# Mutating a nanobody against a DUF982 protein

The starting design was a 118-residue nanobody (VHH), set against the loops and helices of a DUF982 domain-containing protein from Hyphomicrobiales. All structures and outcomes here come from a prediction model, and real binding may differ.

Target sequence: MDRYQFRLPVRLKPSPDVPVLELYDIDDALDFLRSVPEERRGAEFLAAADACAAASMDRMSSEDARWMLVRFAREAELLSNDMRVAIDDRGEIVLLDGAAAGRAS

Starting nanobody, numbered sequentially rather than by an antibody scheme: QVQLQESGGGLVQPGGSLRLSCAASGSILSNSLVGWYRQVPGKERELVATILINKPKDFADSARGRFTISRGNAKNTVYLQMNNLKPEDTAVYYCWSVTFGYDQSETWGQGTQVTVSS

Predicted complex (target, then binder):
Amino acid sequence: MDRYQFRLPVRLKPSPDVPVLELYDIDDALDFLRSVPEERRGAEFLAAADACAAASMDRMSSEDARWMLVRFAREAELLSNDMRVAIDDRGEIVLLDGAAAGRAS
Amino acid sequence: QVQLQESGGGLVQPGGSLRLSCAASGSILSNSLVGWYRQVPGKERELVATILINKPKDFADSARGRFTISRGNAKNTVYLQMNNLKPEDTAVYYCWSVTFGYDQSETWGQGTQVTVSS
Repeated sequence: MDRYQFRLPVRLKPSPDVPVLELYDIDDALDFLRSVPEERRGAEFLAAADACAAASMDRMSSEDARWMLVRFAREAELLSNDMRVAIDDRGEIVLLDGAAAGRAS
Repeated sequence: QVQLQESGGGLVQPGGSLRLSCAASGSILSNSLVGWYRQVPGKERELVATILINKPKDFADSARGRFTISRGNAKNTVYLQMNNLKPEDTAVYYCWSVTFGYDQSETWGQGTQVTVSS
């Protein structure tokens, strides 16, 4: 698969009446970040934008950039409730990719 | 603030085409998430298509391959081009827009009727 593609899409739900927006790769992530109004561009936004830009230049993995993007989306209350992520005991976002099914057993 | 106006609906024969427009009054939609729902009376709304900036993001399975969503150049208009229309496409089509953030604003149009009938 494309190395810029996420293993799982980032799923955003901006309101109950709007459909889920799925971000499949770094290009989708950069488009989403460009759509955020300037007054909403705080520290988590900047970290996510820097990470996604670095991933687009092969200086960071797409999965590490995805992690930073999810952190921003969570802080902005945009993350869909059905997103397959968890928060570990250190406050880190971890993927529930297949591993959650194994861990839940 | 932002108000959305749909246009381009009407009566069309099966196999025909229509182009719906969604325009903001007094605001620019250039960076927002914009989409179309449609609703048949007595049924739940169905997503038709969404666009973020200039990239289409999602389509209903029934619309995929027949409908195209696009944004006019740096203007406040989004288009839904509907080709090869079928009676099942008959519905009221609503445009909507979202600006992201904690206090995101979402706006809905009043709807435009599309009727596909022989």

The nanobody's CDR3 laid Trp96, Val98 and Phe100 across a nonpolar stretch of the target that included Pro14, Val18, Pro19, Leu21, Phe32 and Leu78. In CDR2, Leu52 and Ile53 leaned on the target helix around Asp31, and Lys57 formed a salt bridge with the target's Asp28. From the framework, Tyr37 and Leu47 covered the target's Pro19, while Tyr37 and Arg45 bonded to its Asp17.

Each variant was made from the working design, the best so far, and compared with it.

## K55V + G101R

K55V + G101R made a far poorer predicted binder. The binder's Lys55 had lain at the edge of the target's Asp27 and Asp31, and its Gly101 near the target's Arg40, Ala76 and Leu78. The model could not place the variant reliably. Losing a positive charge beside acids may have hurt, as may enlarging the glycine.

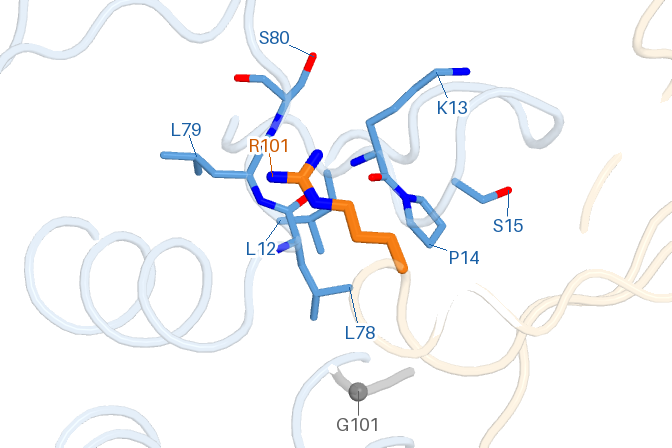
G101R overlaid on the earlier pose near the target's Pro14, Ser15 and Leu78, with the old side chain gray, the new one orange and target residues blue. Throughout, dashed lines are the polar contacts of just the one model drawn; the discussion ignores those that don't recur across predictions.

## T99I + F100K

With T99I + F100K, the nanobody was much less likely to bind, by the model. Thr99 had only grazed the target's Pro37, but Phe100 had nestled among its Pro14, Leu21, Phe32, Ser35 and Leu78. No dependable pose emerged, plausibly because lysine cannot fill that mostly nonpolar site as a ring does.

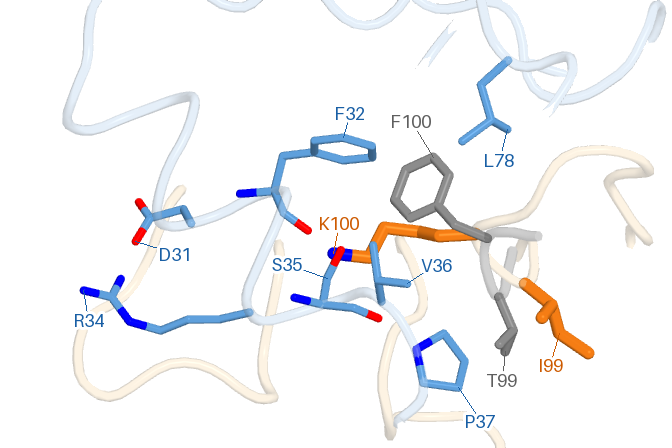
T99I + F100K overlaid on the earlier pose, with the target's Phe32, Ser35, Pro37 and Leu78.

## N31Y + L52V

N31Y + L52V was a much poorer predicted binder. The binder's Asn31 had brushed the target's Arg34 and Ser35, and Leu52 had rested on its Asp31 and Phe32. Valine may be too short to reach that helix, though the uncertain pose left the tyrosine's part unknown.

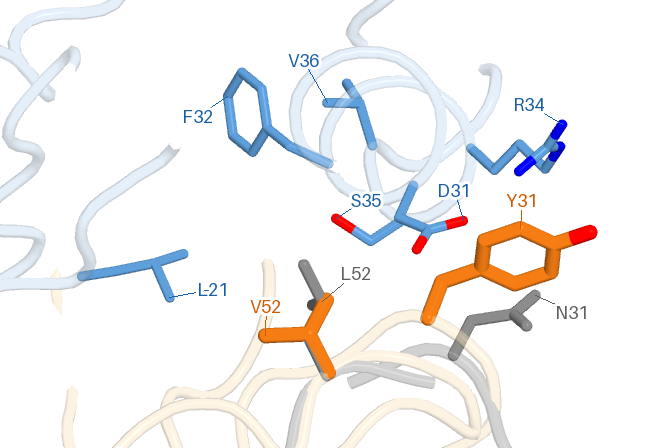
N31Y + L52V on the earlier pose, beside the target's Asp31, Phe32, Arg34 and Ser35.

## L52T + K55S

The model rated L52T + K55S far less likely to bind and found no convincing placement. Threonine offered less nonpolar surface than leucine to the target's Phe32, and serine removed the charge near its Asp27 and Asp31. Either change could have weakened CDR2's hold.

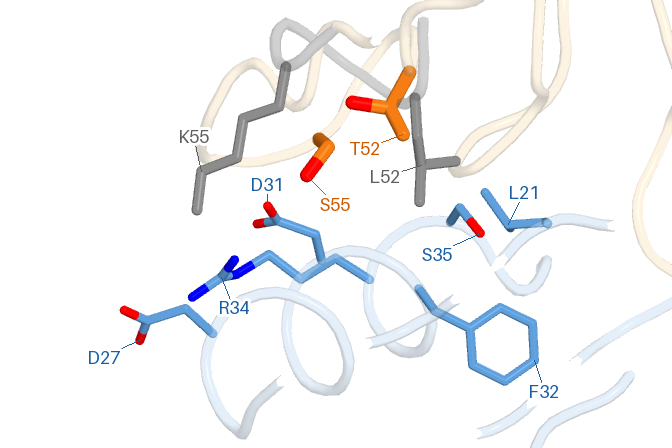
L52T + K55S on the earlier pose, facing the target's Asp27, Asp31 and Phe32.

## V98L + Q104R

V98L + Q104R gave a far poorer predicted binder, with no settled pose. Val98 had fitted against the target's Pro14 and Val18, whereas Gln104 had made no lasting contact. Leucine is longer and branches farther from the backbone, so it may have crowded a spot suited to valine.

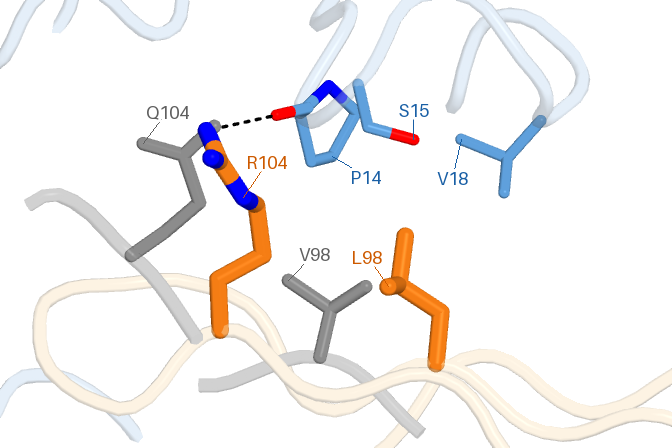
V98L + Q104R with the target's Pro14, Ser15 and Val18.

## N31W + W96Y

N31W + W96Y left the nanobody less likely to bind, by the model. Trp96 had covered the target's Val18 and Pro19, and tyrosine has a smaller ring for that job. Position 31, at the rim by the target's Arg34 and Ser35, became much bulkier. The pose was too uncertain to favor either explanation.

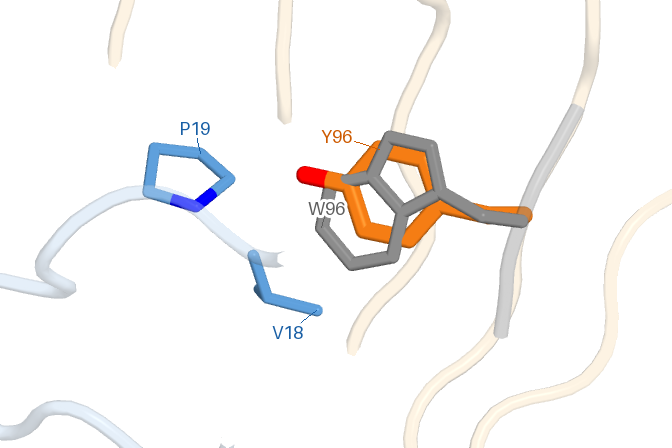
W96Y beside the target's Val18 and Pro19.

## T99K + G101R

The T99K + G101R variant was a far poorer predicted binder and could not be positioned with confidence. Both original residues had made only glancing contact, Thr99 with the target's Pro37 and Gly101 around its Arg40. Long, positive side chains on both sides of the binder's Phe100 may have disturbed this loop.

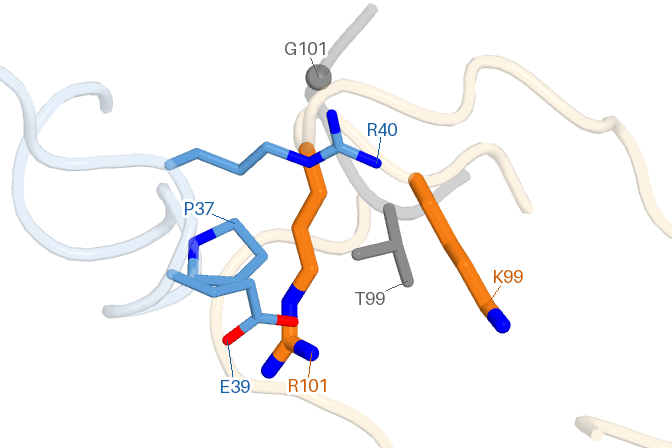
T99K + G101R overlaid on the earlier pose, near the target's Pro37, Glu39 and Arg40.

## N31S + K55G

By the model, N31S + K55G was much less likely to bind. The binder's Asn31 and Lys55 had only skimmed the target helix, so their contacts explain little, and the variant had no reliable pose. One possibility is that lysine's attraction to the target's Asp27 and Asp31 mattered even without close contact.

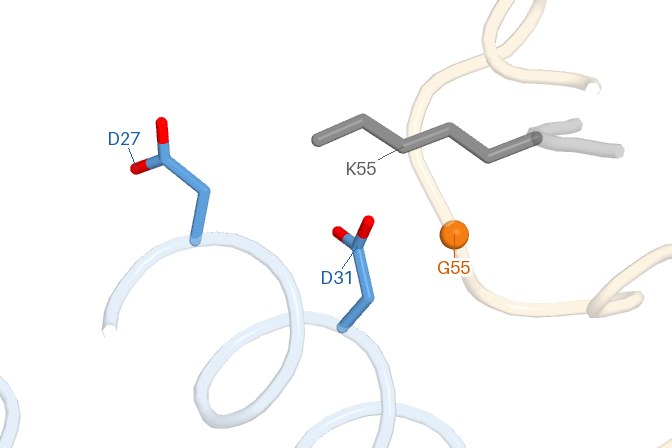
K55G on the earlier pose, opposite the target's Asp27 and Asp31.

## T50L + Y102N

T50L + Y102N produced a much poorer predicted binder that the model struggled to place. Thr50 had been at the fringe of the target's Pro19, and Tyr102 at the fringe of its Arg40. Such light contacts do not account for so large a drop.

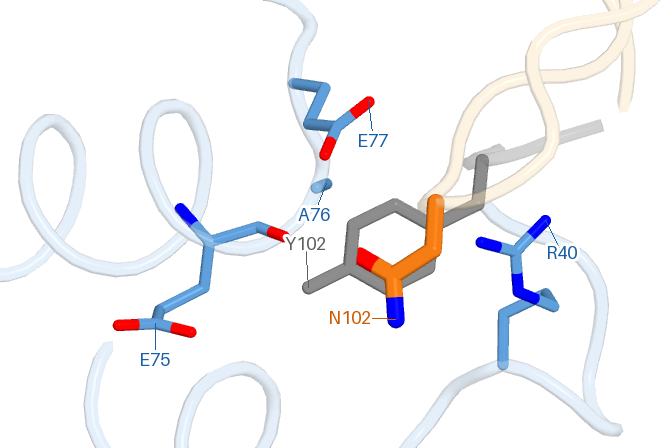
Y102N near the target's Arg40, Glu75, Ala76 and Glu77.

## L52V + D103S

L52V + D103S was far less likely to bind, by the model, and its placement was unclear. Asp103 had had no consistent partner on the target, while Leu52 had lain against the target's Asp31 and Phe32. Valine had now accompanied a large drop with different partner mutations, suggesting that position 52 needed more reach.

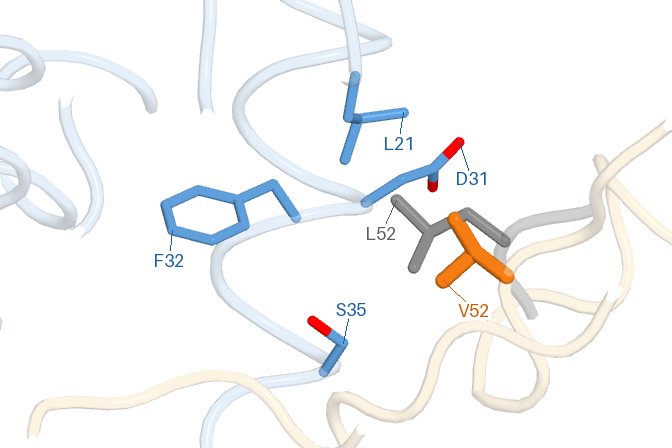
L52V overlaid on the earlier pose, with the target's Leu21, Asp31, Phe32 and Ser35.

## L33I + Y102W

Pairing L33I with Y102W made a far poorer predicted binder. Leu33 had lightly touched the target's Val18 and Leu21, and Tyr102 its Arg40. Both mutations kept the side chain's general character while changing its shape. With no trustworthy pose, the cause remained unclear.

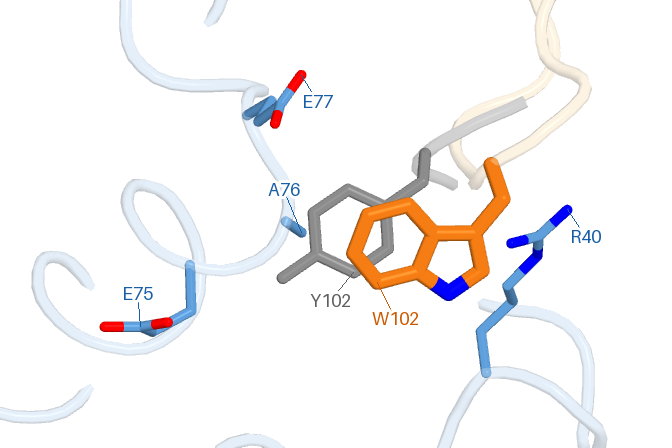
Y102W on the earlier pose, near the target's Arg40, Ala76 and Glu77.

## K55N + D103E

The model judged K55N + D103E much less likely to bind and gave it no clear pose. Position 103 kept its negative charge and had lacked steady contact anyway. Asparagine, like valine, serine and glycine before it, removed the positive charge facing the target's Asp27 and Asp31, making position 55 the likelier cause.

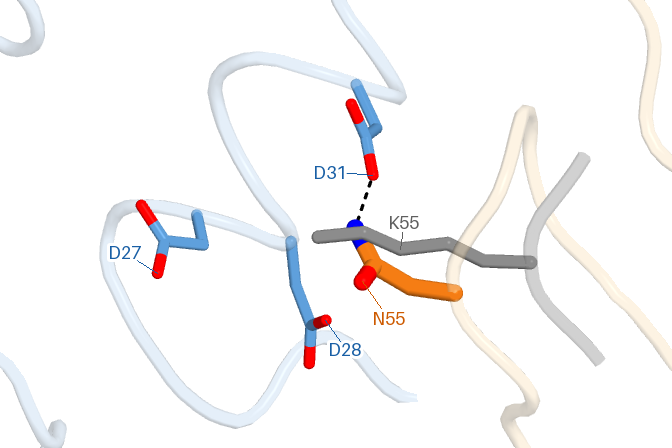
K55N facing the target's Asp27, Asp28 and Asp31.

## D58Q + E106S

D58Q + E106S was a better predicted binder and became the working design. Asp58 had scarcely met the target's Val20, but Gln58 hydrogen-bonded to its backbone. Glu106 had bonded to the target's Ser15 while sitting close to the like-charged Asp17; Ser106 bonded to Asp17 instead. Removing negative charges probably suited this acidic surface, though neither mutation was tested alone.

Elsewhere, the binder's Tyr102 gained a hydrogen bond to the backbone of the target's Glu39, and Gln104 bonded to the target's Ser15 and Glu77 backbone. The framework's Tyr37 and Arg45 lost their bonds to Asp17.

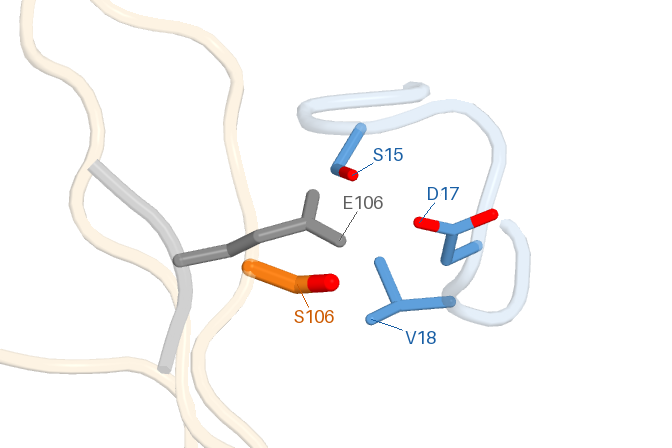
E106S with the target's Ser15, Asp17 and Val18.

## L52F + Y102R

Adding L52F + Y102R made the nanobody more likely to bind, by the model, and both mutations were carried forward. Phe52 kept leucine's contacts with the target's Asp31 and Phe32 and extended to Leu21 and Ser35. Arg102 still lay against the target's Arg40, but gave up tyrosine's contacts with Glu39 and brought like charges together. The broader ring at 52 therefore seems the likelier source of the gain.

The binder's Val98 also firmed up against the target's Val18, while Ile53 left the target's Arg34 and Gln58 lost its bond to Val20.

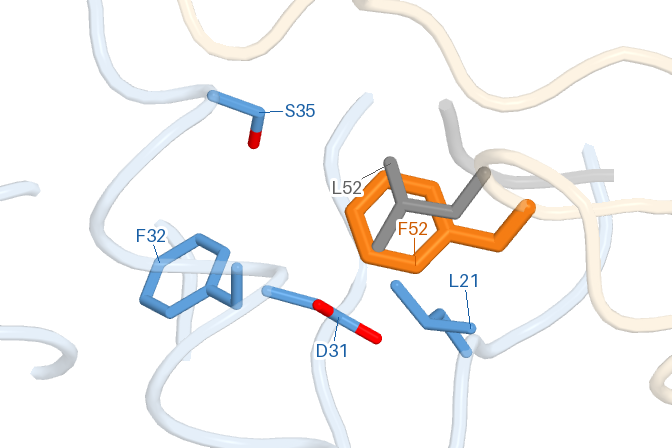
L52F among the target's Leu21, Asp31, Phe32 and Ser35.

## F52T + P56L

F52T + P56L was a far poorer predicted binder than the new working design, with no dependable pose. Threonine is too small to cover the target's Leu21, Asp31, Phe32 and Ser35 as the ring had. Pro56 had made no steady contact, but replacing it could also have loosened CDR2.

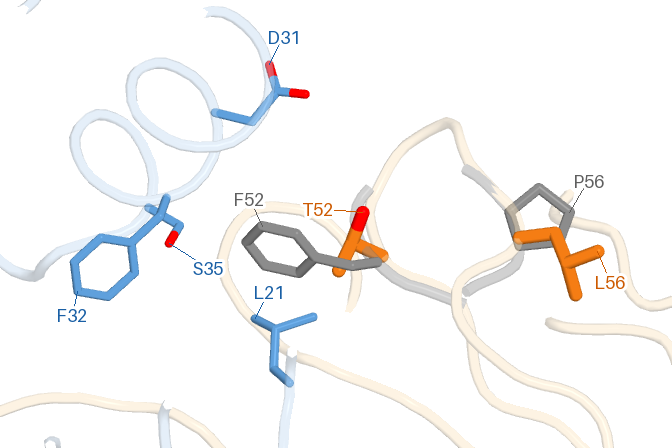
F52T + P56L overlaid on the earlier pose, with the target's Leu21, Asp31, Phe32 and Ser35.

## Q58L + S105K

With Q58L + S105K, the design was less likely to bind, by the model. Leu58 settled on the target's Val20, which glutamine had only brushed, while Lys105 lost serine's faint contact with the target's Ser15. The binder's Lys57 gained a bond to the target's Glu22 backbone, and Gln104 reached Pro14.

However, the binder's Tyr37, Val98 and Phe100 lost their packing with the target's Pro19, Pro14 and Ser35, respectively. Gains at the edge apparently did not repay a looser center.

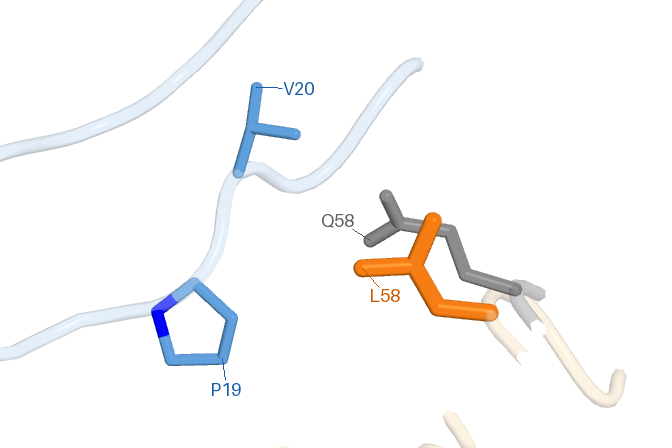
Q58L beside the target's Pro19 and Val20.

## N54G + G101R

N54G + G101R was about as likely to bind as the working design, by the model, and was not kept. Position 54 had no steady contact before or after. Gly101's backbone had hydrogen-bonded to the target's Arg40; Arg101 instead formed a salt bridge with Glu39, and the binder's Gln104 picked up the target's Pro14. This looked like an even trade. Arginine was thus tolerable here, so the earlier drops with G101R may have reflected its partner mutations or the earlier design.

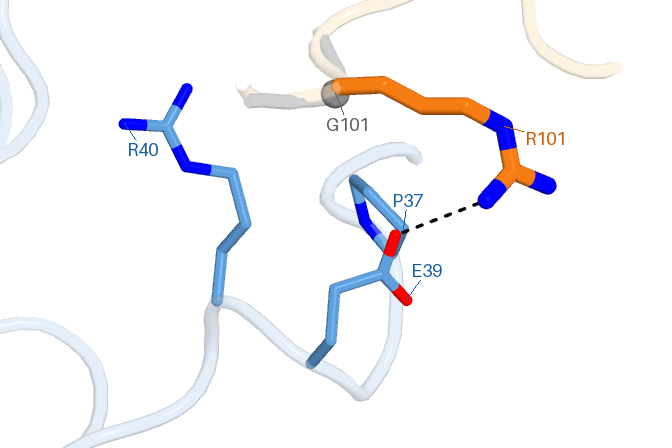
G101R with the target's Pro37, Glu39 and Arg40.

## F52R + G101Y

F52R + G101Y yielded a much poorer predicted binder with an uncertain pose. Despite the acids nearby, arginine was probably a poor substitute for a ring against the target's Leu21 and Phe32. Tyrosine at 101 may also have disturbed the backbone bond to the target's Arg40.

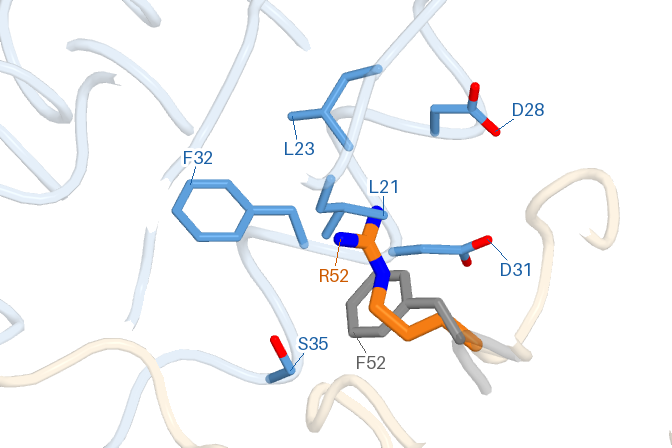
F52R on the earlier pose, near the target's Leu21, Asp28, Asp31 and Phe32.

## V98L + F100M

The model found V98L + F100M far less likely to bind and could not settle on a placement. Val98 and Phe100 had together enclosed the target's Pro14, with Phe100 also spanning Leu21, Phe32, Ser35 and Leu78 and bonding through its backbone to Arg40. Both replacements were nonpolar, which suggests that shape mattered as well.

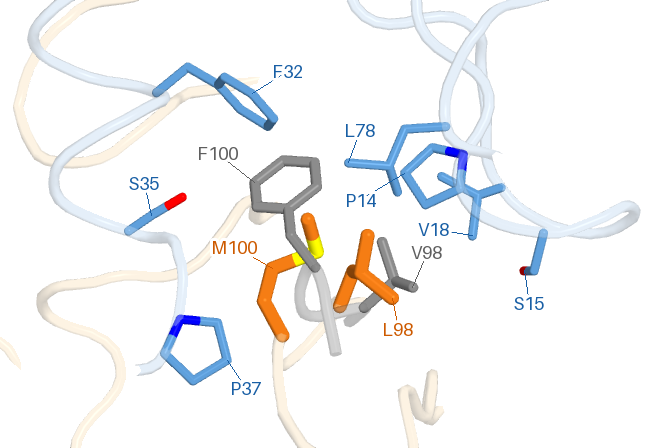
V98L + F100M with the target's Pro14, Val18, Phe32 and Leu78.

## The final design

The best design carried L52F + D58Q + Y102R + E106S. It was a far better predicted binder than the start, though its modelled interface was only moderately confident.

Final sequence: QVQLQESGGGLVQPGGSLRLSCAASGSILSNSLVGWYRQVPGKERELVATIFINKPKQFADSARGRFTISRGNAKNTVYLQMNNLKPEDTAVYYCWSVTFGRDQSSTWGQGTQVTVSS

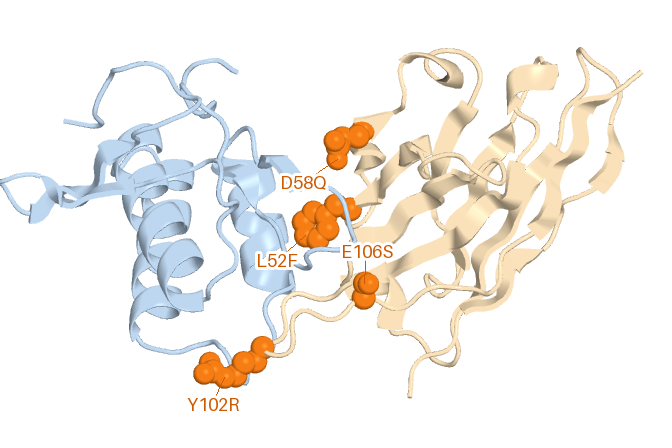
The final complex, with the target pale blue, the binder pale orange and side chains that differ from the start as orange spheres.

## What this target wants

The predictions favor a closely fitted nonpolar center. That means phenylalanines at binder positions 52 and 100 around the target's Leu21 and Phe32, a compact Val98 against its Pro14 and Val18, and Trp96, Tyr37 and Leu47 over its Pro19.

Around that center, they favor lysines at 55 and 57, which in the final model formed salt bridges with the target's Asp28 and, for Lys55, Asp31. Neutral polar residues were preferred to acids at 58 and 106. Gly101 and Gln104 supplied hydrogen bonds to the target's Arg40, Ser15 and Glu77.

Since mutations came in pairs, single-position lessons remain inferences. The predictions argue against small or charged residues at 52, losing the ring at 100, lengthening 98, removing the charge at 55, and placing an acid beside the target's Asp17.